# Reading a nanobody's interface with CutA

The target is the divalent-cation tolerance protein CutA from Actinomycetota.

Target sequence: MTDACVVLTTFENRDQARPVIDALISERLVACVQMMDIESSYTWQGVVEHEPEVLVLIKTTTVVYPMLEKRLAELHPYDVPEILQIPVASGSRAYLAWMAENTR

Starting nanobody, numbered sequentially along the chain: QVQLVESGGGSVQAGGSLRLSCAASGVTFSIFYMGWFRQAPGKQREFVAAINWNDGSTYYADSVKGRFTITRDNAKNTMYLQMDSLKPEDTAVYYCNAIISDEDGIYHAYWGQGTQVTVSS

Nothing here has been measured: the structures and all changes in binding are computed predictions.

## CDR3 and CDR1 along the target's helices

Problem: The first design changes the binder's isoleucine 99 to leucine. This CDR3 residue rests against target Pro19. What does a swap between isomers do?

Solution: It is predicted to weaken binding, so the starting nanobody remains the parent sequence. Leu99 still meets Pro19, but binder Arg45 loses its bonds to target Pro77 and Asp79, while hydrogen bonds form to target Asn13 and Asp15. The different branching may shift how the whole nanobody sits.

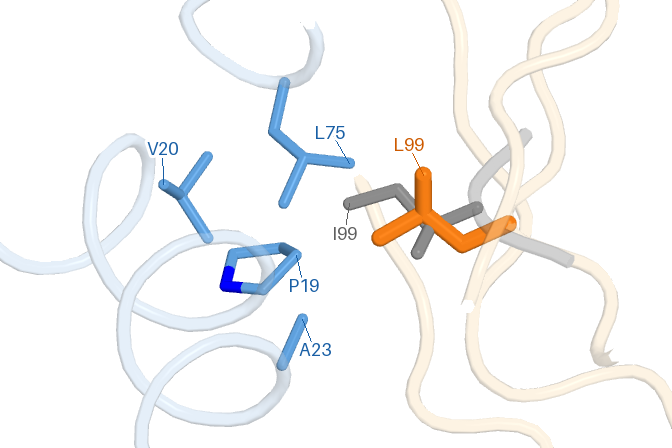
Isoleucine 99 to leucine near target Pro19 and Val20, with the old side chain gray, the new one orange and target residues blue. In every panel, a dashed line is a polar contact in that particular model; the discussion ignores those that don't recur across predictions.

Problem: In CDR3, Tyr107 lies against target Ala23, Ser26 and Glu27, and its backbone hydrogen-bonds to Glu27 and Arg71. What follows from changing tyrosine 107 to aspartate?

Solution: Predicted binding weakens sharply, and Tyr107 stays. The binder cannot be placed reliably, so its new contacts are unknown. Aspartate probably covers too little of the helix and brings a negative charge close to Glu27.

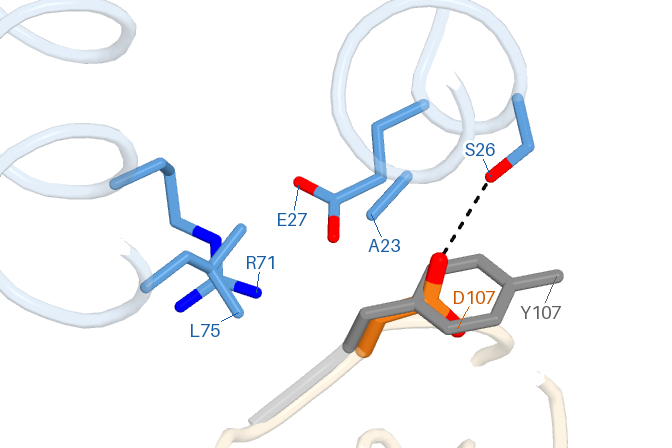
Tyrosine 107 to aspartate beside target Ala23, Ser26 and Glu27.

Problem: Next door, binder Ile106 touches target Glu27 and Arg71. How does isoleucine 106 to lysine fare between these opposite charges?

Solution: The substitution is predicted to weaken binding and is dropped. Lys106 keeps the contact with Glu27 but loses Arg71, plausibly because the two positive side chains repel each other.

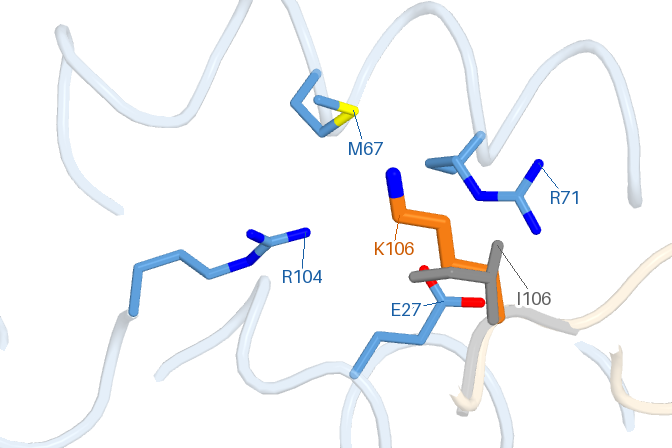
Isoleucine 106 to lysine among target Glu27, Arg71 and Arg104.

Problem: In CDR1, Phe32 leans on target Asp22 and Ala23. What happens on changing phenylalanine 32 to asparagine?

Solution: Binding is expected to weaken greatly, and the parent sequence stands. No dependable arrangement of the complex emerges. A small polar amide is probably a poor replacement for a broad ring over alanine's methyl group.

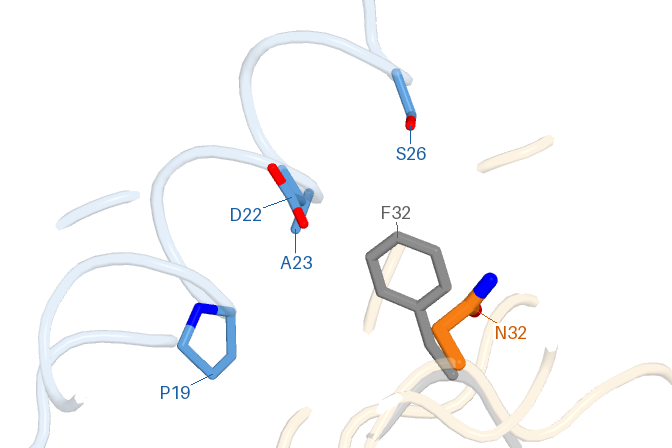
Phenylalanine 32 to asparagine near target Asp22 and Ala23.

Problem: One design combines tyrosine 33 to leucine with isoleucine 106 to histidine. Tyr33, in CDR1, contacts target Pro19 and Asp22 and hydrogen-bonds to the latter, while Ile106 touches target Glu27 and Arg71. What is the joint effect?

Solution: The pair is predicted to weaken binding severely, and neither substitution is kept. The binder's position becomes uncertain. Losing tyrosine's ring and hydrogen bond could account for this, but histidine may contribute too.

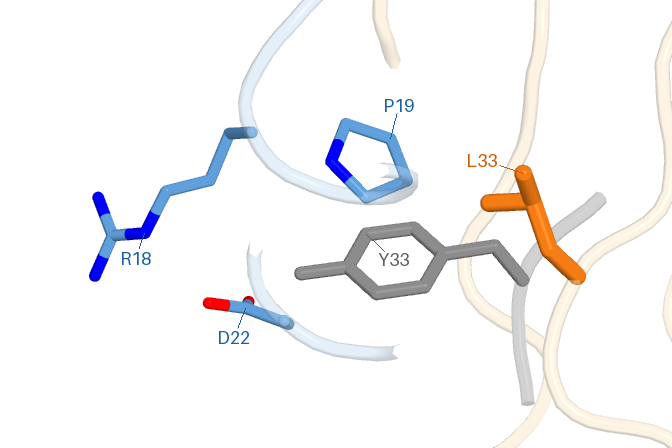
Tyrosine 33 to leucine near target Arg18, Pro19 and Asp22.

## The tyrosines of CDR3 and CDR1

Problem: Consider tyrosine 107 to glutamine, at the binder position facing target Ala23, Ser26 and Glu27. How does a neutral polar side chain do here?

Solution: Modelled binding weakens greatly, leaving the parent sequence unchanged. Again the binder has no reliable placement. Since glutamine is uncharged, repulsion alone is unlikely to explain the aspartate result, and the missing ring is a likelier common cause.

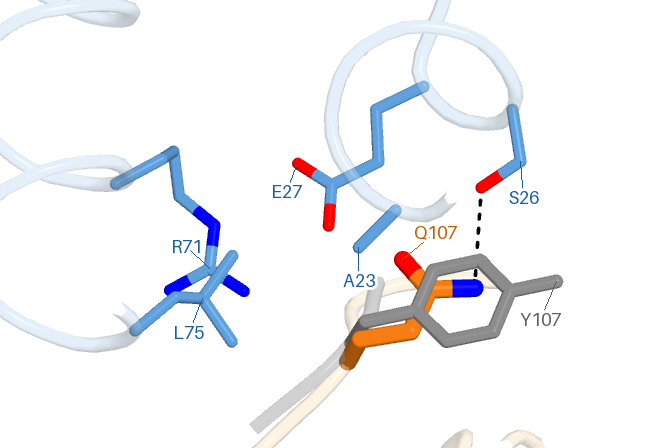
Tyrosine 107 to glutamine beside target Ala23, Ser26 and Glu27.

Problem: Against the same target residues, tyrosine 107 to serine puts a hydroxyl on a much shorter side chain. What is the result?

Solution: This design is also predicted to weaken binding greatly and is set aside. It gives no trustworthy complex to inspect. Serine presumably cannot fill the space that the ring occupies.

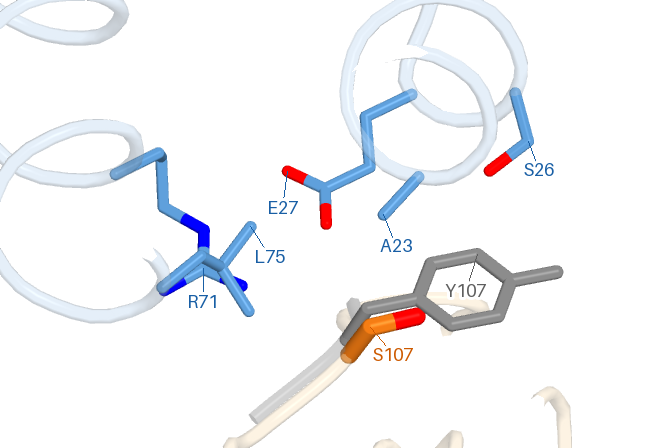
Tyrosine 107 to serine beside target Ala23, Ser26 and Glu27.

Problem: Changing tyrosine 107 to phenylalanine removes the hydroxyl from the ring that meets target Ala23, Ser26 and Glu27. Which way does the prediction move?

Solution: Binding is predicted to strengthen, and this design becomes the parent sequence. Phe107 keeps those contacts and both backbone hydrogen bonds, and adds target Leu75. The site appears to want a hydrophobic ring, with no need for a polar tip.

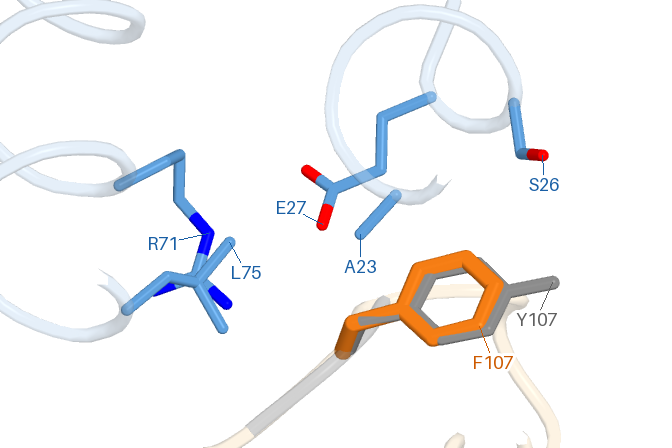
Tyrosine 107 to phenylalanine among target Ala23, Glu27 and Leu75.

Problem: The same substitution is available in CDR1, where Tyr33 touches target Pro19 and hydrogen-bonds to Asp22. What does tyrosine 33 to phenylalanine do?

Solution: Here it is predicted to weaken binding sharply, so Tyr33 stays. The complex can no longer be modelled with confidence. Phenylalanine cannot donate the hydrogen bond to Asp22, which suggests that this hydroxyl anchors the loop. The value of a hydroxyl depends on its partner.

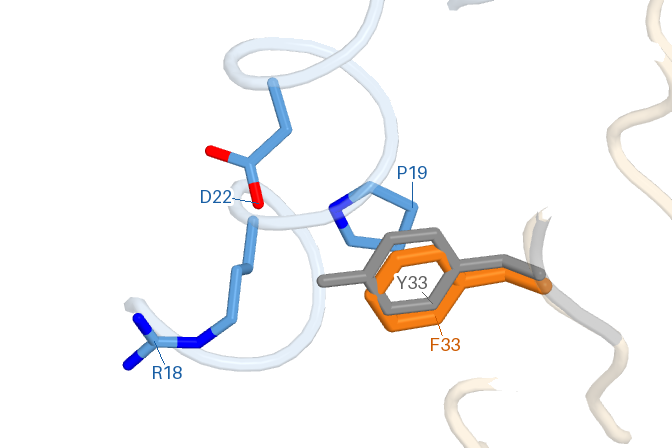
Tyrosine 33 to phenylalanine near target Pro19 and Asp22.

## CDR3 beside the target's charged residues

Problem: A CDR3 design pairs isoleucine 100 to valine with isoleucine 106 to aspartate. In the parent sequence, Ile100 has no consistent target contact and Ile106 touches target Arg71. How does the pair fare?

Solution: Predicted binding strengthens, and both substitutions carry forward. Asp106 forms salt bridges with target Arg71 and Arg104, which may outweigh its closeness to the negative Glu27. That reading fits the earlier result with lysine. Val100 still lacks a steady contact, but its share of the gain cannot be separated.

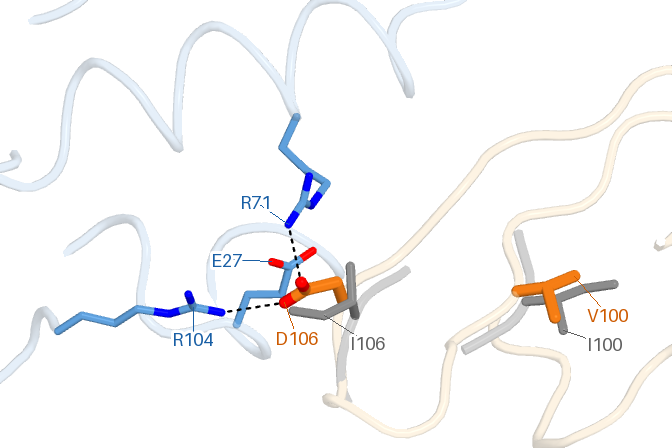
Isoleucine 106 to aspartate and isoleucine 100 to valine, with target Glu27, Arg71 and Arg104.

Problem: Binder Phe107 contacts target Ala23, Ser26, Glu27 and Leu75, and binder His108 hydrogen-bonds to target Glu74. What comes of phenylalanine 107 to tyrosine together with histidine 108 to tyrosine?

Solution: Together they are predicted to weaken binding, and neither is retained. Tyr107 preserves the ring's contacts. Tyr108 touches target Arg71 and Glu74 without the hydrogen bond, and binder Asp106 stops packing against Glu27. The lost bond, the restored hydroxyl at 107, or both may be responsible.

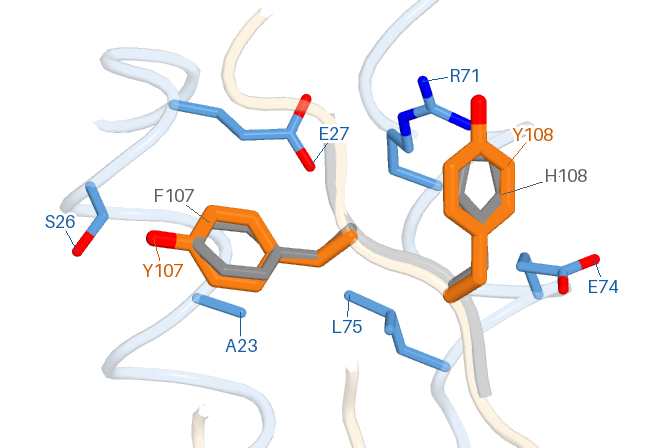
Phenylalanine 107 to tyrosine and histidine 108 to tyrosine, near target Glu27, Arg71, Glu74 and Leu75.

## The three CDRs around the target's first helix

Problem: In CDR2, Ala50 only grazes target Pro19. What is the effect of alanine 50 to threonine?

Solution: The substitution is predicted to strengthen binding and joins the parent sequence. Thr50 now sits against Pro19. Its larger, branched side chain probably fills a small gap beside the proline ring.

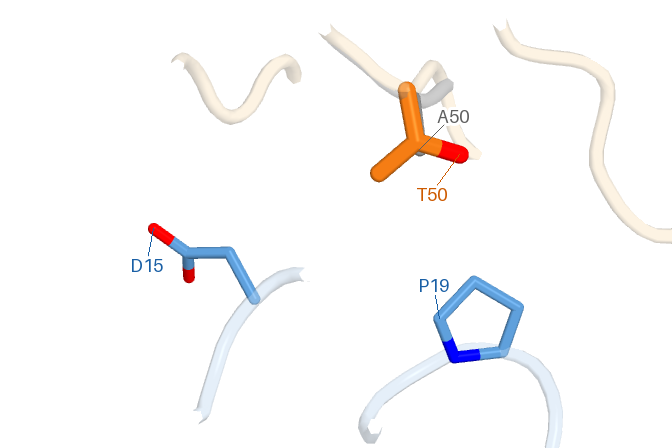
Alanine 50 to threonine near target Asp15 and Pro19.

Problem: Binder Tyr33 now contacts target Arg18, Pro19 and Asp22, while Tyr59 in CDR2 rests on target Asp15 and Arg18. What happens with tyrosine 33 to glutamate plus tyrosine 59 to serine?

Solution: Computed binding weakens greatly, and the design is discarded. The nanobody docks differently, with Glu33 forming a salt bridge to target Arg104 and Ser59 touching target Lys70. Removing two rings and placing an acid near Asp22 probably undermines the original arrangement, though neither substitution can be singled out.

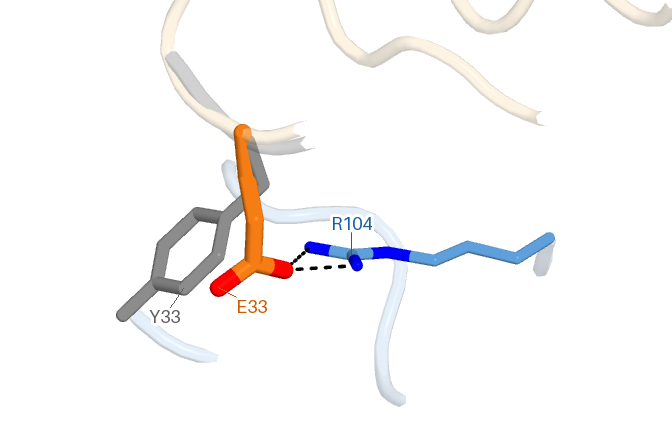
Tyrosine 33 to glutamate near target Arg104, with the parent binder overlaid on this design's pose.

Problem: Binder Phe32 covers target Asp22 and Ala23, and Ala109 in CDR3 touches target Leu75. How does phenylalanine 32 to leucine fare alongside alanine 109 to serine?

Solution: Binding is expected to weaken, so the parent sequence stands. Both new residues keep their predecessors' partners, but binder Ile99 loses target Val20 and binder Phe107 loses Leu75. The hydrophobic packing seems to loosen, and either substitution could be the cause.

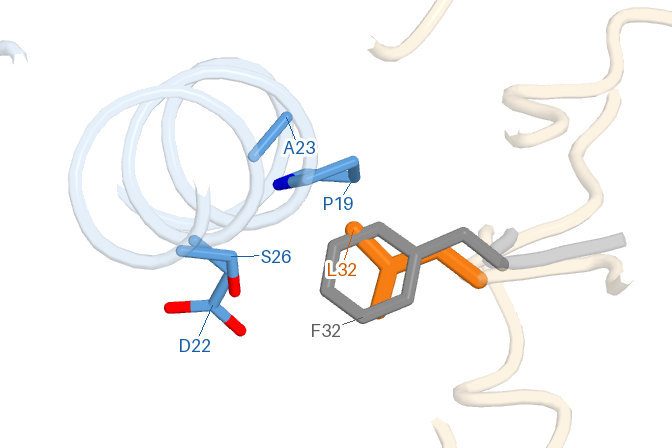
Phenylalanine 32 to leucine near target Asp22 and Ala23.

Problem: Binder Phe107 spans target Ala23, Ser26, Glu27 and Leu75. What does phenylalanine 107 to leucine, hydrophobic but not aromatic, do?

Solution: It is predicted to weaken binding, and Phe107 stays. Leu107 holds Ala23 and Glu27, including the backbone hydrogen bond, but misses Ser26 and Leu75. Binder Phe32 and Ile99 pick up those two, while Ile99 loses target Val20 and binder Asp106 no longer packs against Glu27. Leucine appears nonpolar enough for the site but too small to span it.

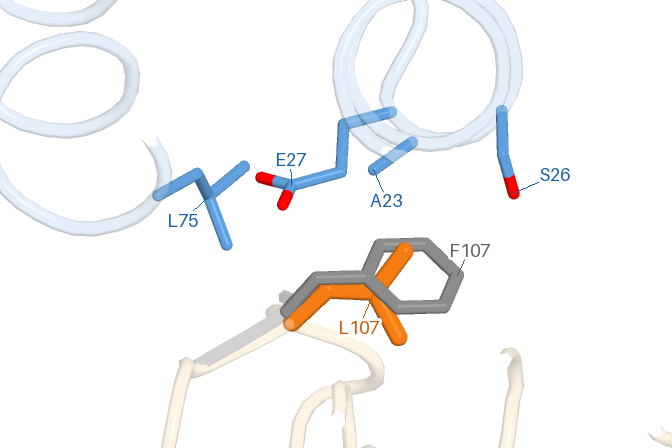
Phenylalanine 107 to leucine among target Ala23, Ser26, Glu27 and Leu75.

Problem: Another design joins tyrosine 33 to leucine with tyrosine 59 to glutamate. Between them, these binder rings contact target Asp15, Arg18, Pro19 and Asp22. What is the outcome?

Solution: Predicted binding weakens severely, and both tyrosines are kept. No convincing placement of the binder is found. Leucine cannot hydrogen-bond to Asp22 through its side chain, and glutamate may be repelled by Asp15, but their effects cannot be told apart.

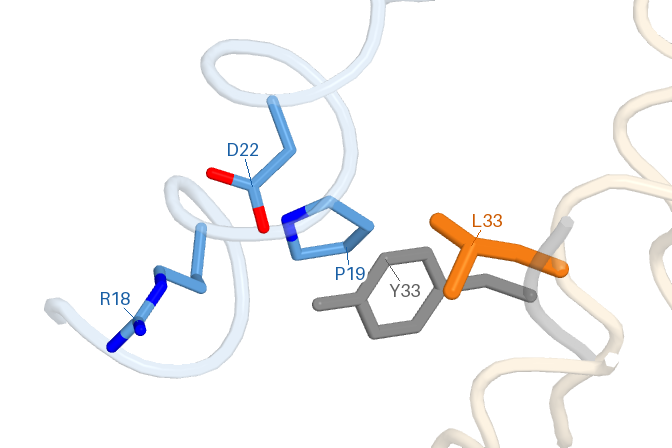
Tyrosine 33 to leucine beside target Arg18, Pro19 and Asp22.

## The whole interface

The best design carries alanine 50 to threonine, isoleucine 100 to valine, isoleucine 106 to aspartate and tyrosine 107 to phenylalanine. Together these are predicted to strengthen binding greatly over the starting nanobody, and the interface is modelled with confidence.

Final sequence: QVQLVESGGGSVQAGGSLRLSCAASGVTFSIFYMGWFRQAPGKQREFVATINWNDGSTYYADSVKGRFTITRDNAKNTMYLQMDSLKPEDTAVYYCNAIVSDEDGDFHAYWGQGTQVTVSS

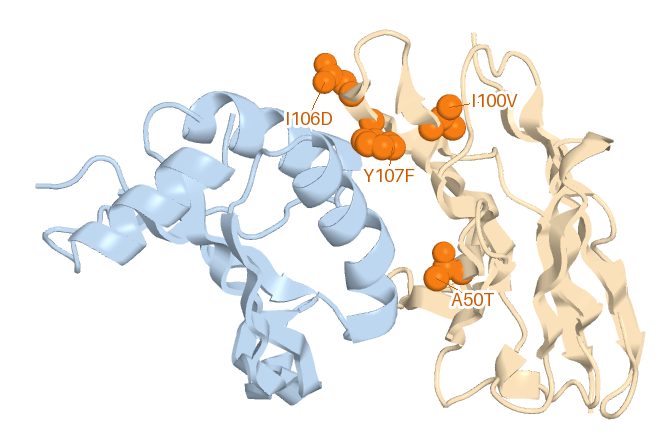
The final complex, with the target pale blue, the binder pale orange and the side chains that differ from the start as orange spheres.

The predictions favor a binder that lays aromatic rings along the target helix running from Asp15 to Glu27. Binder position 33 wants tyrosine, with its hydroxyl bonded to target Asp22. Position 32 is best left as phenylalanine, and position 107 prefers phenylalanine, which reaches across to target Leu75. Around target Pro19, the favored binder residues are the branched Ile99 and Thr50. Aspartate at 106 appears to suit target Arg71 and Arg104, although it is only seen together with Val100.

Binder Tyr59 and Ala109 extend the contact surface, and neither is changed on its own. The framework, which no design alters, adds packing from Phe37, Phe47 and Trp111 and a salt bridge from Arg45 to target Asp79.

The predictions argue most strongly against removing the hydroxyl at binder position 33 or replacing the rings at 32 and 107 with smaller polar side chains. They also disfavor lysine at 106 and leucine at 99 or 107, where hydrophobic character alone does not seem to make up for a different shape.